The target was cytidine deaminase from Flavobacteriia, an enzyme that converts cytidine to uridine. The site lay along a helix bearing both acidic and basic side chains, and took in the following loop and a neighbouring strand.

Target sequence: MKHIHIELETYDTLDTLSHADRALVEAALDRLGTGHAPYSQFHVSAACQSADGQVWIGTNQENASYPVGICAERVAISVANMQSSGQAITAMAIVYRDPSGRHQDPLAPCGMCRQALSEQSQRQHAPIRLLLANEKGATWVCADANALLPLSFSLKAL

Starting antibody Fv: VH: EVQLVESGGGLVQPGGSLRLSCAASGFTINDYYMHWVRQAPGKGLEWVASINTDTGSTSYADSVKGRFTISADTSKNTAYLQMNSLRAEDTAVYYCARGIVNFPYSPGRLEYWGQGTLVTVSS VL: DIQMTQSPSSLSASVGDRVTITCRASQSIGYALAWYQQKPGKAPKLLIYSALLLRSGVPSRFSGSRSGTDFTLTISSLQPEDFATYYCQQYFTAPYTFGQGTKVEIK

Predicted structure:
Amino acid sequence: MKHIHIELETYDTLDTLSHADRALVEAALDRLGTGHAPYSQFHVSAACQSADGQVWIGTNQENASYPVGICAERVAISVANMQSSGQAITAMAIVYRDPSGRHQDPLAPCGMCRQALSEQSQRQHAPIRLLLANEKGATWVCADANALLPLSFSLKAL
Amino acid sequence: EVQLVESGGGLVQPGGSLRLSCAASGFTINDYYMHWVRQAPGKGLEWVASINTDTGSTSYADSVKGRFTISADTSKNTAYLQMNSLRAEDTAVYYCARGIVNFPYSPGRLEYWGQGTLVTVSS
Amino acid sequence: DIQMTQSPSSLSASVGDRVTITCRASQSIGYALAWYQQKPGKAPKLLIYSALLLRSGVPSRFSGSRSGTDFTLTISSLQPEDFATYYCQQYFTAPYTFGQGTKVEIK
């Protein structure tokens, strides 16, 4: 029998996070609401930090044809890769706002974004630390984003 | 305990110069953005200048650009504001403030403030 | 530059009243808005950042909200120690501009 374990550290407030983790979550929070979410009103902001300390932010971009939309995480990864000259992404903070109030806990990436994070981690040969926060600052920390996509799909480059 | 103590204010004639100091204790200034904010008598707050103490990168309000220089001396744990070509409209209480850690986003949030030092520019 | 228009410029209220102060940004600033309290002769203190988040040690009667470029500070039940001037500030991009201030006086 195989066992696969996912470990999450939980923090009730931003004050309990490390200095660097808090700064990244706060950067994502401050940019929340700069995306485009007219159909769901569900806003997401992702801030990723590259190894050189630079920060790249993405926000979700909805589309009337839902498959055309792009999640905040994929925007952030794409911008970082285009601008960072091959620097590894070491961490990503993901925050959201749900005006309905149905979501109270931090929210994990969707399956497409988990695959995008897995591909990035493989491409750079290093894990990505995930910080998942709600708009009030409660945060879940996963040391390796790949833990959220066990047995992930991968292909070797030609 | 984080503390910021400003000094160097006083009366100066138009066209003169002053250097303000902000002595920091309870933290190491080279880890944080440092700012100056001023408040003219009976008026609101105006951001003046910021410095990333790690990179030395600075920014200034248009009203002071070219006349004021923010700097930091990490060995003395002190930030400075050099004010040249002073004008009557520069009369204000000048506050030193500690911003966030040296991080490329949201540096202008002012988390700790000093007590202020009065600068009066009058003939 | 992003202008912050704060209203009212002053208000009078009784202890126990609900007080609301508004601040409008001239363009989108996301959630990058802070509220400061300043008592006479004292330096300002940060109350709220990221539009919604209370600074550690700030009483829960203070709250912030955002609707687009409109932001509010609410004091749910005014206390005698809340007599002060309140400022909003955007920190989305330099120059980091403040509202004009709202003086809260107790009747």
């Amino acid at each position: 029998m195989k066992h696969i374990h996912i470990e999450l550290e939980t923090y009730d407030t931003l004050d309990t996070l490390s200095h660097a983790d808090r700064a990244l979550v706060e950067a994502a929070l401050d940019r929340l609401g700069t995306g485009h979410a007219p159909y769901s009103q569900f806003h997401v902001s992702a801030a990723c930090q590259s190894a050189d300390g630079q920060v790249w932010i993405g926000t979700n971009q909805e589309n009337a044809s839902y498959p055309v939309g792009i999640c905040a995480e994929r925007v952030a990864i794409s911008v970082a890769n285009m601008q960072s000259s091959g620097q590894a992404i070491t961490a990503m903070a993901i925050v959201y706002r749900d005006p309905s109030g149905r979501h109270q806990d931090p929210l994990a990436p969707c399956g497409m974004c988990r695959q995008a994070l897995s591909e990035q981690s493989q491409r750079q040969h290093a894990p990505i630390r995930l910080l998942l926060a709600n708009e009030k600052g409660a945060t879940w920390v996963c040391a390796d984003a790949n833990a959220l996509l066990p047995l992930s799909f991968s292909l070797k480059a030609l | 305990e984080v503390q910021l103590v400003e000094s160097g204010g006083g009366l100066v004639q138009p066209g003169g110069s002053l250097r303000l100091s902000c002595a920091a204790s309870g933290f190491t200034i080279n880890d944080y953005y440092m700012h100056w904010v001023r408040q003219a008598p009976g008026k609101g707050l105006e951001w003046v200048a910021s410095i990333n103490t790690d990179t030395g990168s600075t920014s200034y309000a248009d009203s002071v650009k070219g006349r004021f220089t923010i700097s930091a001396d990490t060995s003395k744990n002190t930030a400075y504001l050099q004010m040249n070509s002073l004008r009557a409209e520069d009369t204000a209480v000048y506050y030193c403030a500690r911003g966030i850690v040296n991080f490329p986003y949201s540096p202008g949030r002012l988390e700790y403030w000093g007590q202020g030092t009065l600068v009066t520019v009058s003939s | 530059d992003i202008q912050m228009t704060q209203s009212p410029s002053s208000l009078s209220a009784s202890v126990g009243d609900r007080v609301t102060i508004t601040c409008r940004a001239s363009q989108s600033i996301g959630y990058a808005l802070a509220w400061y309290q300043q008592k006479p002769g004292k330096a300002p203190k940060l109350l709220i950042y990221s539009a919604l988040l209370l600074r550690s040690g700030v009483p829960s009667r203070f709250s912030g909200s955002r609707s687009g470029t409109d932001f509010t500070l609410t004091i749910s039940s005014l206390q005698p120690e809340d007599f002060a001037t309140y400022y909003c500030q955007q920190y989305f991009t330099a120059p980091y501009t403040f509202g004009q201030g709202t003086k809260v006086e107790i009747k």

All structures and binding effects here were computed, not measured, and may be mistaken. Numbering runs sequentially along each chain. Antibody residues are marked heavy or light, and unmarked residues belong to the target. Each step was compared with the parent sequence, the best design up to that point.

The first step, heavy R109->N with light S56->N/F92->Y, was predicted to weaken binding greatly. In CDR-H3, heavy R109 had formed salt bridges with E26 and D30, which neutral asparagine cannot do. Light F92 in CDR-L3 had rested against R31 and T34, while light S56 only grazed D15. The variant could not be placed reliably, so the lost charge was only a likely cause, and the parent stayed.

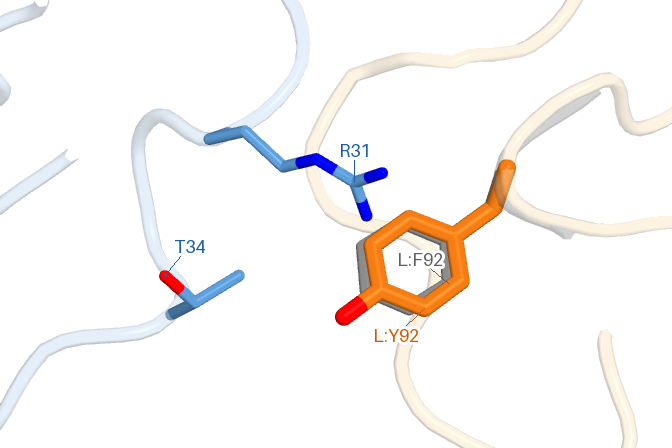
Light F92->Y near R31 and T34, overlaid on the parent's pose, with the old side chain gray, the new one orange and target residues blue. These views use one predicted model apiece and draw its polar contacts as dashes; only those that persist from model to model count as bonds in the text.

Heavy Y105->E/S106->G with light Y49->A was predicted to impair binding. In CDR-H3, heavy Y105 had covered R31, V55 and I57, whereas glutamate, poorly suited to a hydrophobic patch, only brushed R31. Glycine gave up the hydrogen bond from heavy S106 to D30, and alanine lost those from the framework residue light Y49 to R22 and E26. New contacts with Q54 and E135 apparently did not compensate, and the changes were dropped.

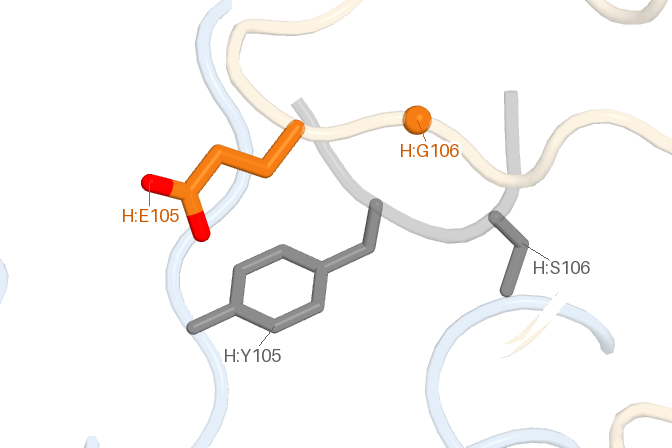
Heavy Y105->E/S106->G, with the old binder overlaid on the new pose and no target residue near enough to draw.

Next came heavy V101->I/F103->I/P104->N with light T93->N, which was predicted to strengthen binding. In CDR-H3, heavy I101 reached beyond H19 to A20 and A23, and heavy I103 kept A23 and V55 while giving up L24 and A27. Heavy N104 added contact with Q54 and a hydrogen bond to the V55 backbone, which proline could not donate. Light N93 in CDR-L3 merely skimmed R31. The extra reach and the hydrogen bond may both have helped, and this became the parent sequence.

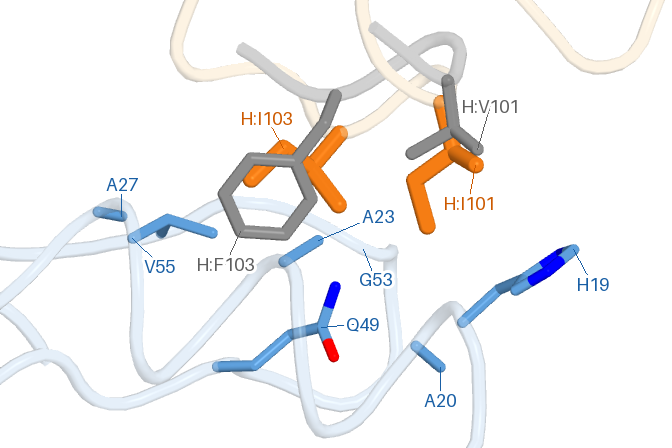
Heavy V101->I/F103->I beside H19, A20, A23, A27 and V55.

Heavy P107->A with light Y96->W was predicted to improve binding. Neither position, in CDR-H3 and CDR-L3 respectively, touched the target consistently before or after, so the contacts did not explain the gain. An effect on loop shape was possible. Both changes were carried forward.

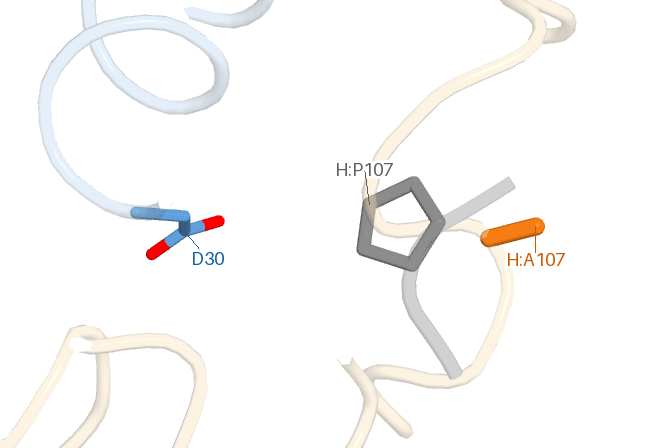
Heavy P107->A, shown with D30.

The combination of heavy N30->S/Y105->I and light S28->N was predicted to strengthen binding. Heavy I105 retained R31, V55 and I57 and added A27, suggesting that a compact, branched side chain fitted between helix and strand. In CDR-L1, light N28 gained a hydrogen bond to the G33 backbone where serine had made no lasting contact. Position 30 of heavy CDR-H1 remained off the interface. All three changes entered the parent sequence.

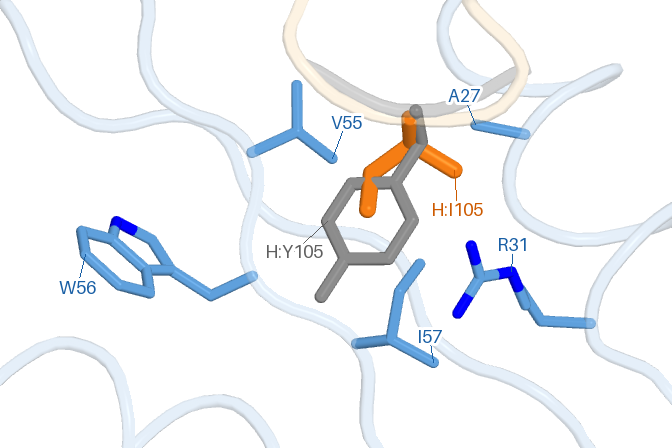
Heavy Y105->I among A27, R31, V55 and I57.

Heavy N104->G/I105->Y with light L52->N/N93->S was predicted to impair binding severely. Glycine lost the hold of heavy N104 on Q54 and V55, the restored tyrosine missed A27, and heavy Y32 no longer hydrogen-bonded to H19. In CDR-L2, light N52 replaced nonpolar contact with a hydrogen bond to R97, while light S93 lost a faint touch on R31. The looser CDR-H3 grip probably mattered, and the variant was discarded.

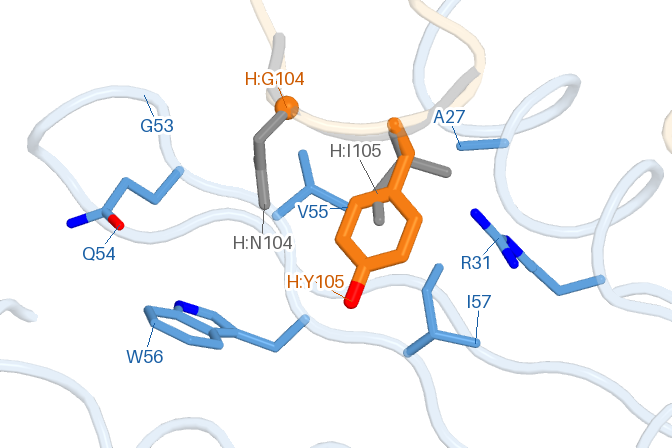
Heavy N104->G/I105->Y near A27, R31, Q54, V55 and I57.

With heavy R109->Y and light Y49->H/S50->I, binding was predicted to weaken sharply. Heavy Y109 hydrogen-bonded to R22 and E26 but could not replace the salt bridges. Light H49 kept a bond to E26 and lost R22. In CDR-L2, light I50 lay against E26 and L29 without the serine's bond to D30, and heavy S106 also let go of D30. Depriving this carboxylate of partners seemed costly, and the parent was kept.

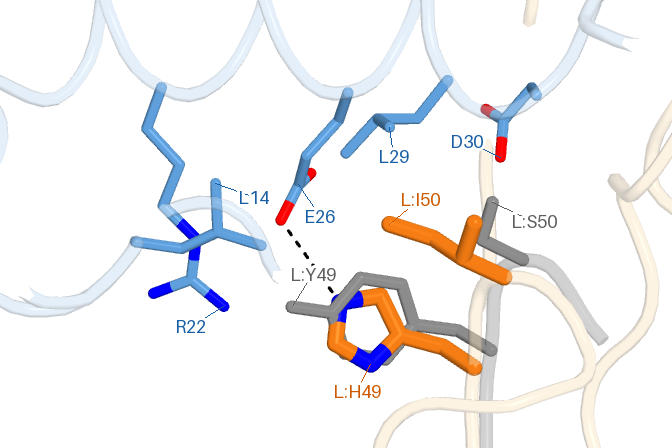
Light Y49->H/S50->I beside R22, E26, L29 and D30.

Heavy I103->W with light A32->R was predicted to weaken binding greatly. Heavy I103 had sat against A23 and V55, and light A32 in CDR-L1 had made a backbone hydrogen bond with D30. Both replacements were much bulkier and may have crowded the interface, but no dependable pose emerged to show this. Neither was retained.

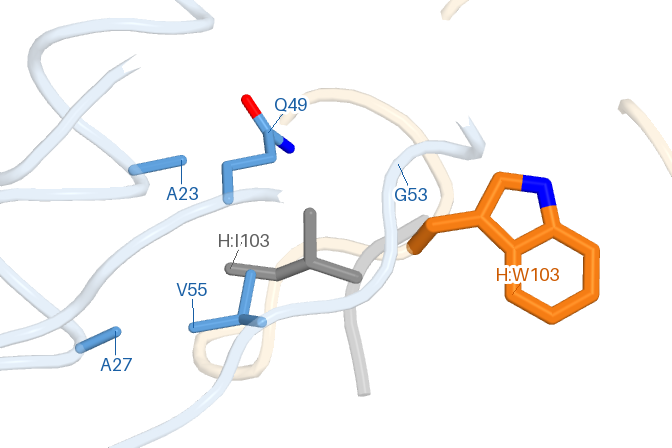
Heavy I103->W near A23, A27 and V55.

The step combining heavy I105->R with light Y31->F/Y49->T/F92->S was predicted to impair binding severely. Arginine put a positive charge at a position facing R31, V55 and I57. In CDR-L1, phenylalanine lacked the hydroxyl of light Y31, which had hydrogen-bonded to R97. The other changes removed rings that had lain against E26, R31 and T34. With no trustworthy placement, these remained possible explanations, and the parent stood.

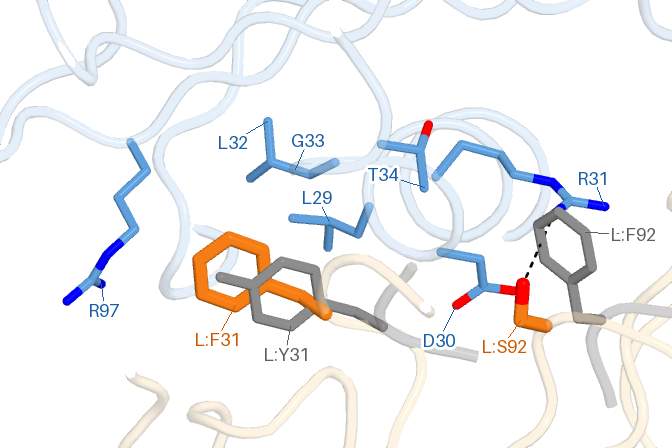
Light Y31->F/F92->S around D30, R31, L32, T34 and R97.

Light N28->F/S50->N was predicted to weaken binding. Light F28 traded the hydrogen bond to the G33 backbone for packing against G33 and T34. Light N50 kept a bond to D30 and added bonds to R97 and the L29 backbone, but light A32 lost its backbone bond with D30. The lost bonds may have outweighed the new ones, and the pair was dropped.

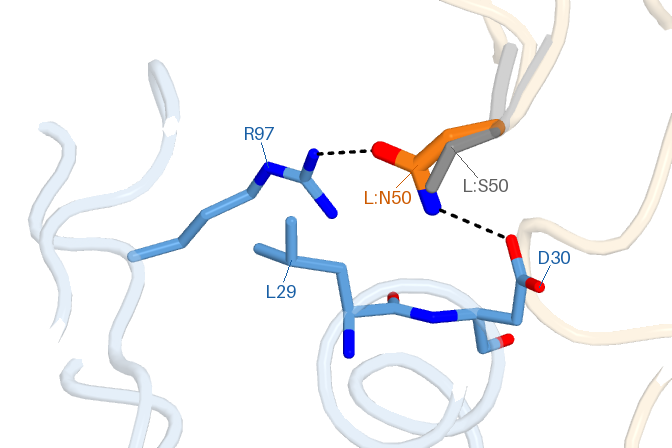
Light S50->N beside L29, D30 and R97.

For heavy N104->S with light G30->H/Y31->K/F92->E, the prediction was greatly weakened binding. Heavy S104 still bonded to the V55 backbone, light H30 in CDR-L1 met R31 and T34, and light E92 formed a salt bridge with R31 in place of aromatic packing. However, light K31 lost the tyrosine's contacts with L32 and G33 and brought a positive charge close to R97. Light N28 and light A32 also lost their hydrogen bonds. A disturbed CDR-L1 was a plausible cause, and the parent remained.

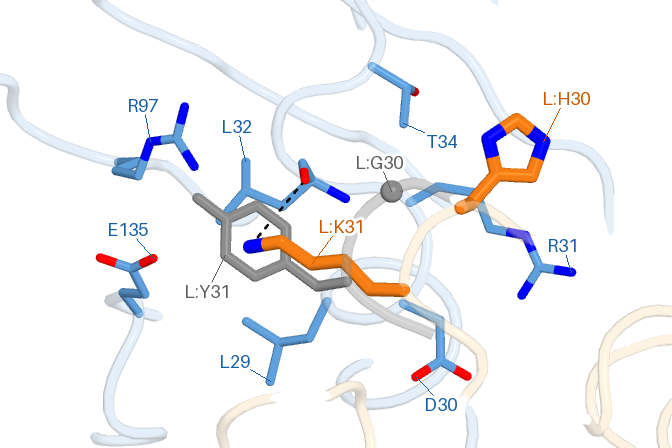
Light G30->H/Y31->K near D30, R31, L32, T34 and R97.

Heavy I103->L with light N28->F/G30->P/Y91->F was predicted to impair binding markedly. Leucine preserved the contacts with A23 and V55. Light F28 and light P30 both touched T34, but the hydrogen bond to G33 disappeared. In CDR-L3, light F91 stayed against D30 without the tyrosine's hydrogen bond, and light A32 lost its bond to D30 too. These polar losses seemed the likelier explanation, and the variant was set aside.

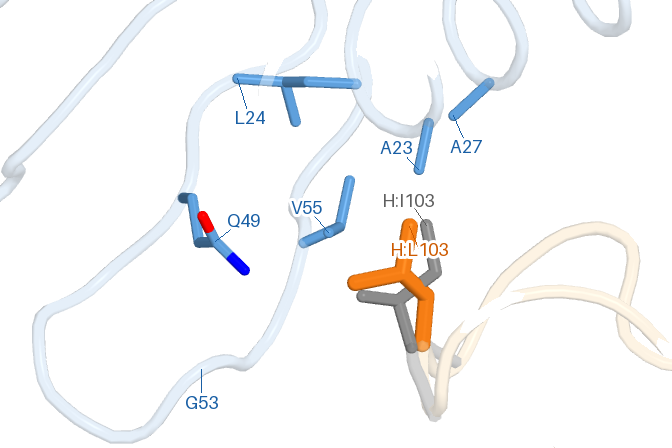
Heavy I103->L among A23, L24, A27 and V55.

Binding was predicted to weaken greatly with heavy I101->N/I105->M and light L53->K/Y91->M. Polar heavy N101 hardly reached H19 and A23, and heavy M105 kept V55 and I57 but lost A27 and R31. In CDR-L2, light K53 lost the leucine's contact with K136. Light M91 could not supply the tyrosine's hydrogen bond to D30, and heavy S106 lost its own. Packing and polar anchoring both appeared to suffer, so the parent was retained.

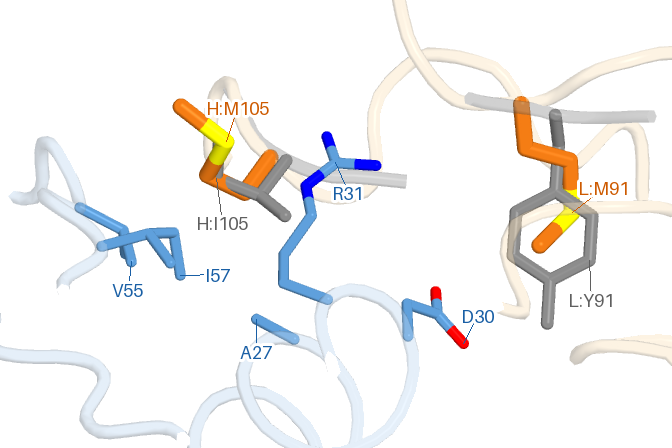
Heavy I105->M and light Y91->M near A27, D30, R31, V55 and I57.

Heavy S106->R with light G30->S/Y31->E/L53->R was predicted to impair binding severely. Arginine replaced a small hydrogen-bond partner of D30, glutamate placed a negative charge where light Y31 had lain against that same aspartate, and light R53 introduced a positive charge near K136. Light G30 had made only glancing contacts. Crowding and repulsion were plausible, but the pose was too uncertain to tell, and the changes were rejected.

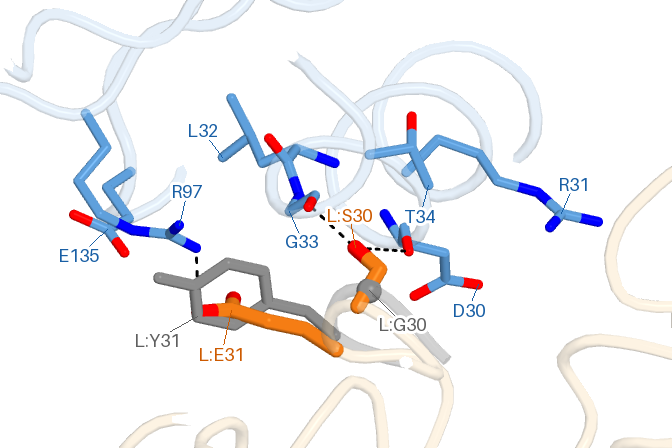
Light G30->S/Y31->E near D30, R31, L32, T34 and R97.

Light Y31->I/Y91->F/F92->G was predicted to weaken binding greatly. It removed the hydroxyls of light Y31 and light Y91, hydrogen-bond partners of R97 and D30 respectively, along with the ring that had covered R31 and T34. No reliable complex was obtained, so their separate effects were unknown, and the parent stayed.

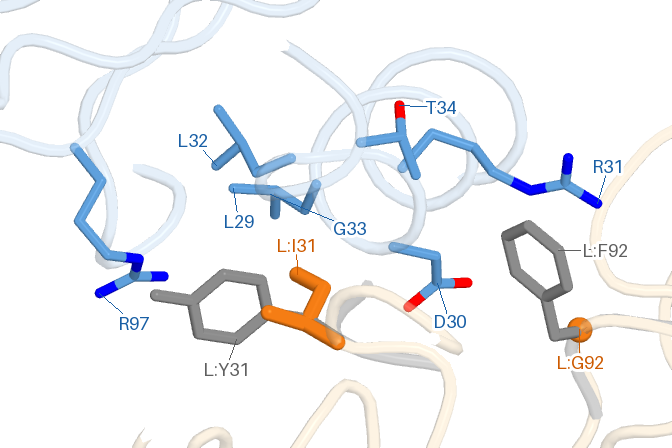
Light Y31->I/F92->G overlaid on the parent's pose, around D30, R31, L32, T34 and R97.

The best design was the one from the fifth step, carrying heavy N30->S/V101->I/F103->I/P104->N/Y105->I/P107->A and light S28->N/T93->N/Y96->W. Its interface was modelled with confidence, and it was predicted to bind far more strongly than the start.

Final sequence: VH: EVQLVESGGGLVQPGGSLRLSCAASGFTISDYYMHWVRQAPGKGLEWVASINTDTGSTSYADSVKGRFTISADTSKNTAYLQMNSLRAEDTAVYYCARGIININISAGRLEYWGQGTLVTVSS VL: DIQMTQSPSSLSASVGDRVTITCRASQNIGYALAWYQQKPGKAPKLLIYSALLLRSGVPSRFSGSRSGTDFTLTISSLQPEDFATYYCQQYFNAPWTFGQGTKVEIK

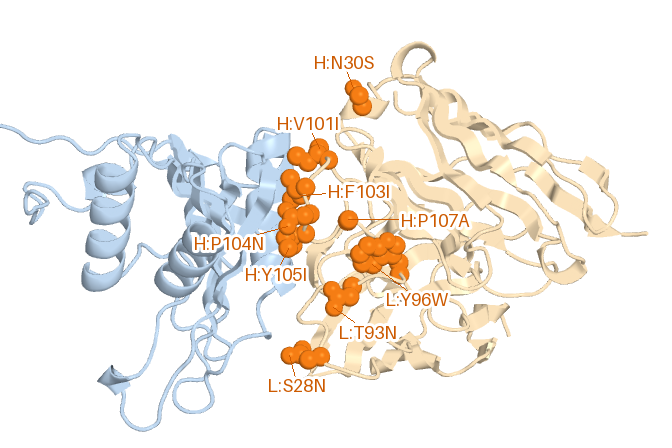
The final complex, with the target pale blue, the binder pale orange and side chains that differ from the start as orange spheres.

Because changes always came in groups, the preferences at single positions were inferences. At the acidic centre of the site, the predictions favored arginine at heavy 109 to pair with E26 and D30. D30 also drew hydrogen bonds from heavy S106, light S50, light Y91 and the backbones of light Y31 and light A32, while light Y49 bridged R22 and E26.

On the surface formed by H19, A23, A27, V55 and I57, the predictions favored isoleucines at heavy 101, 103 and 105, with asparagine at heavy 104 bonding to the strand's backbone. Toward the target's loop, they favored asparagine at light 28 for G33, tyrosine at light 31 for L32 and R97, and phenylalanine at light 92 for R31 and T34. They disfavored designs that stripped partners from D30, put charges at heavy 105 or light 31, added bulk at heavy 103 and light 32 together, or gave up the light-chain aromatic rings, even in exchange for a new salt bridge.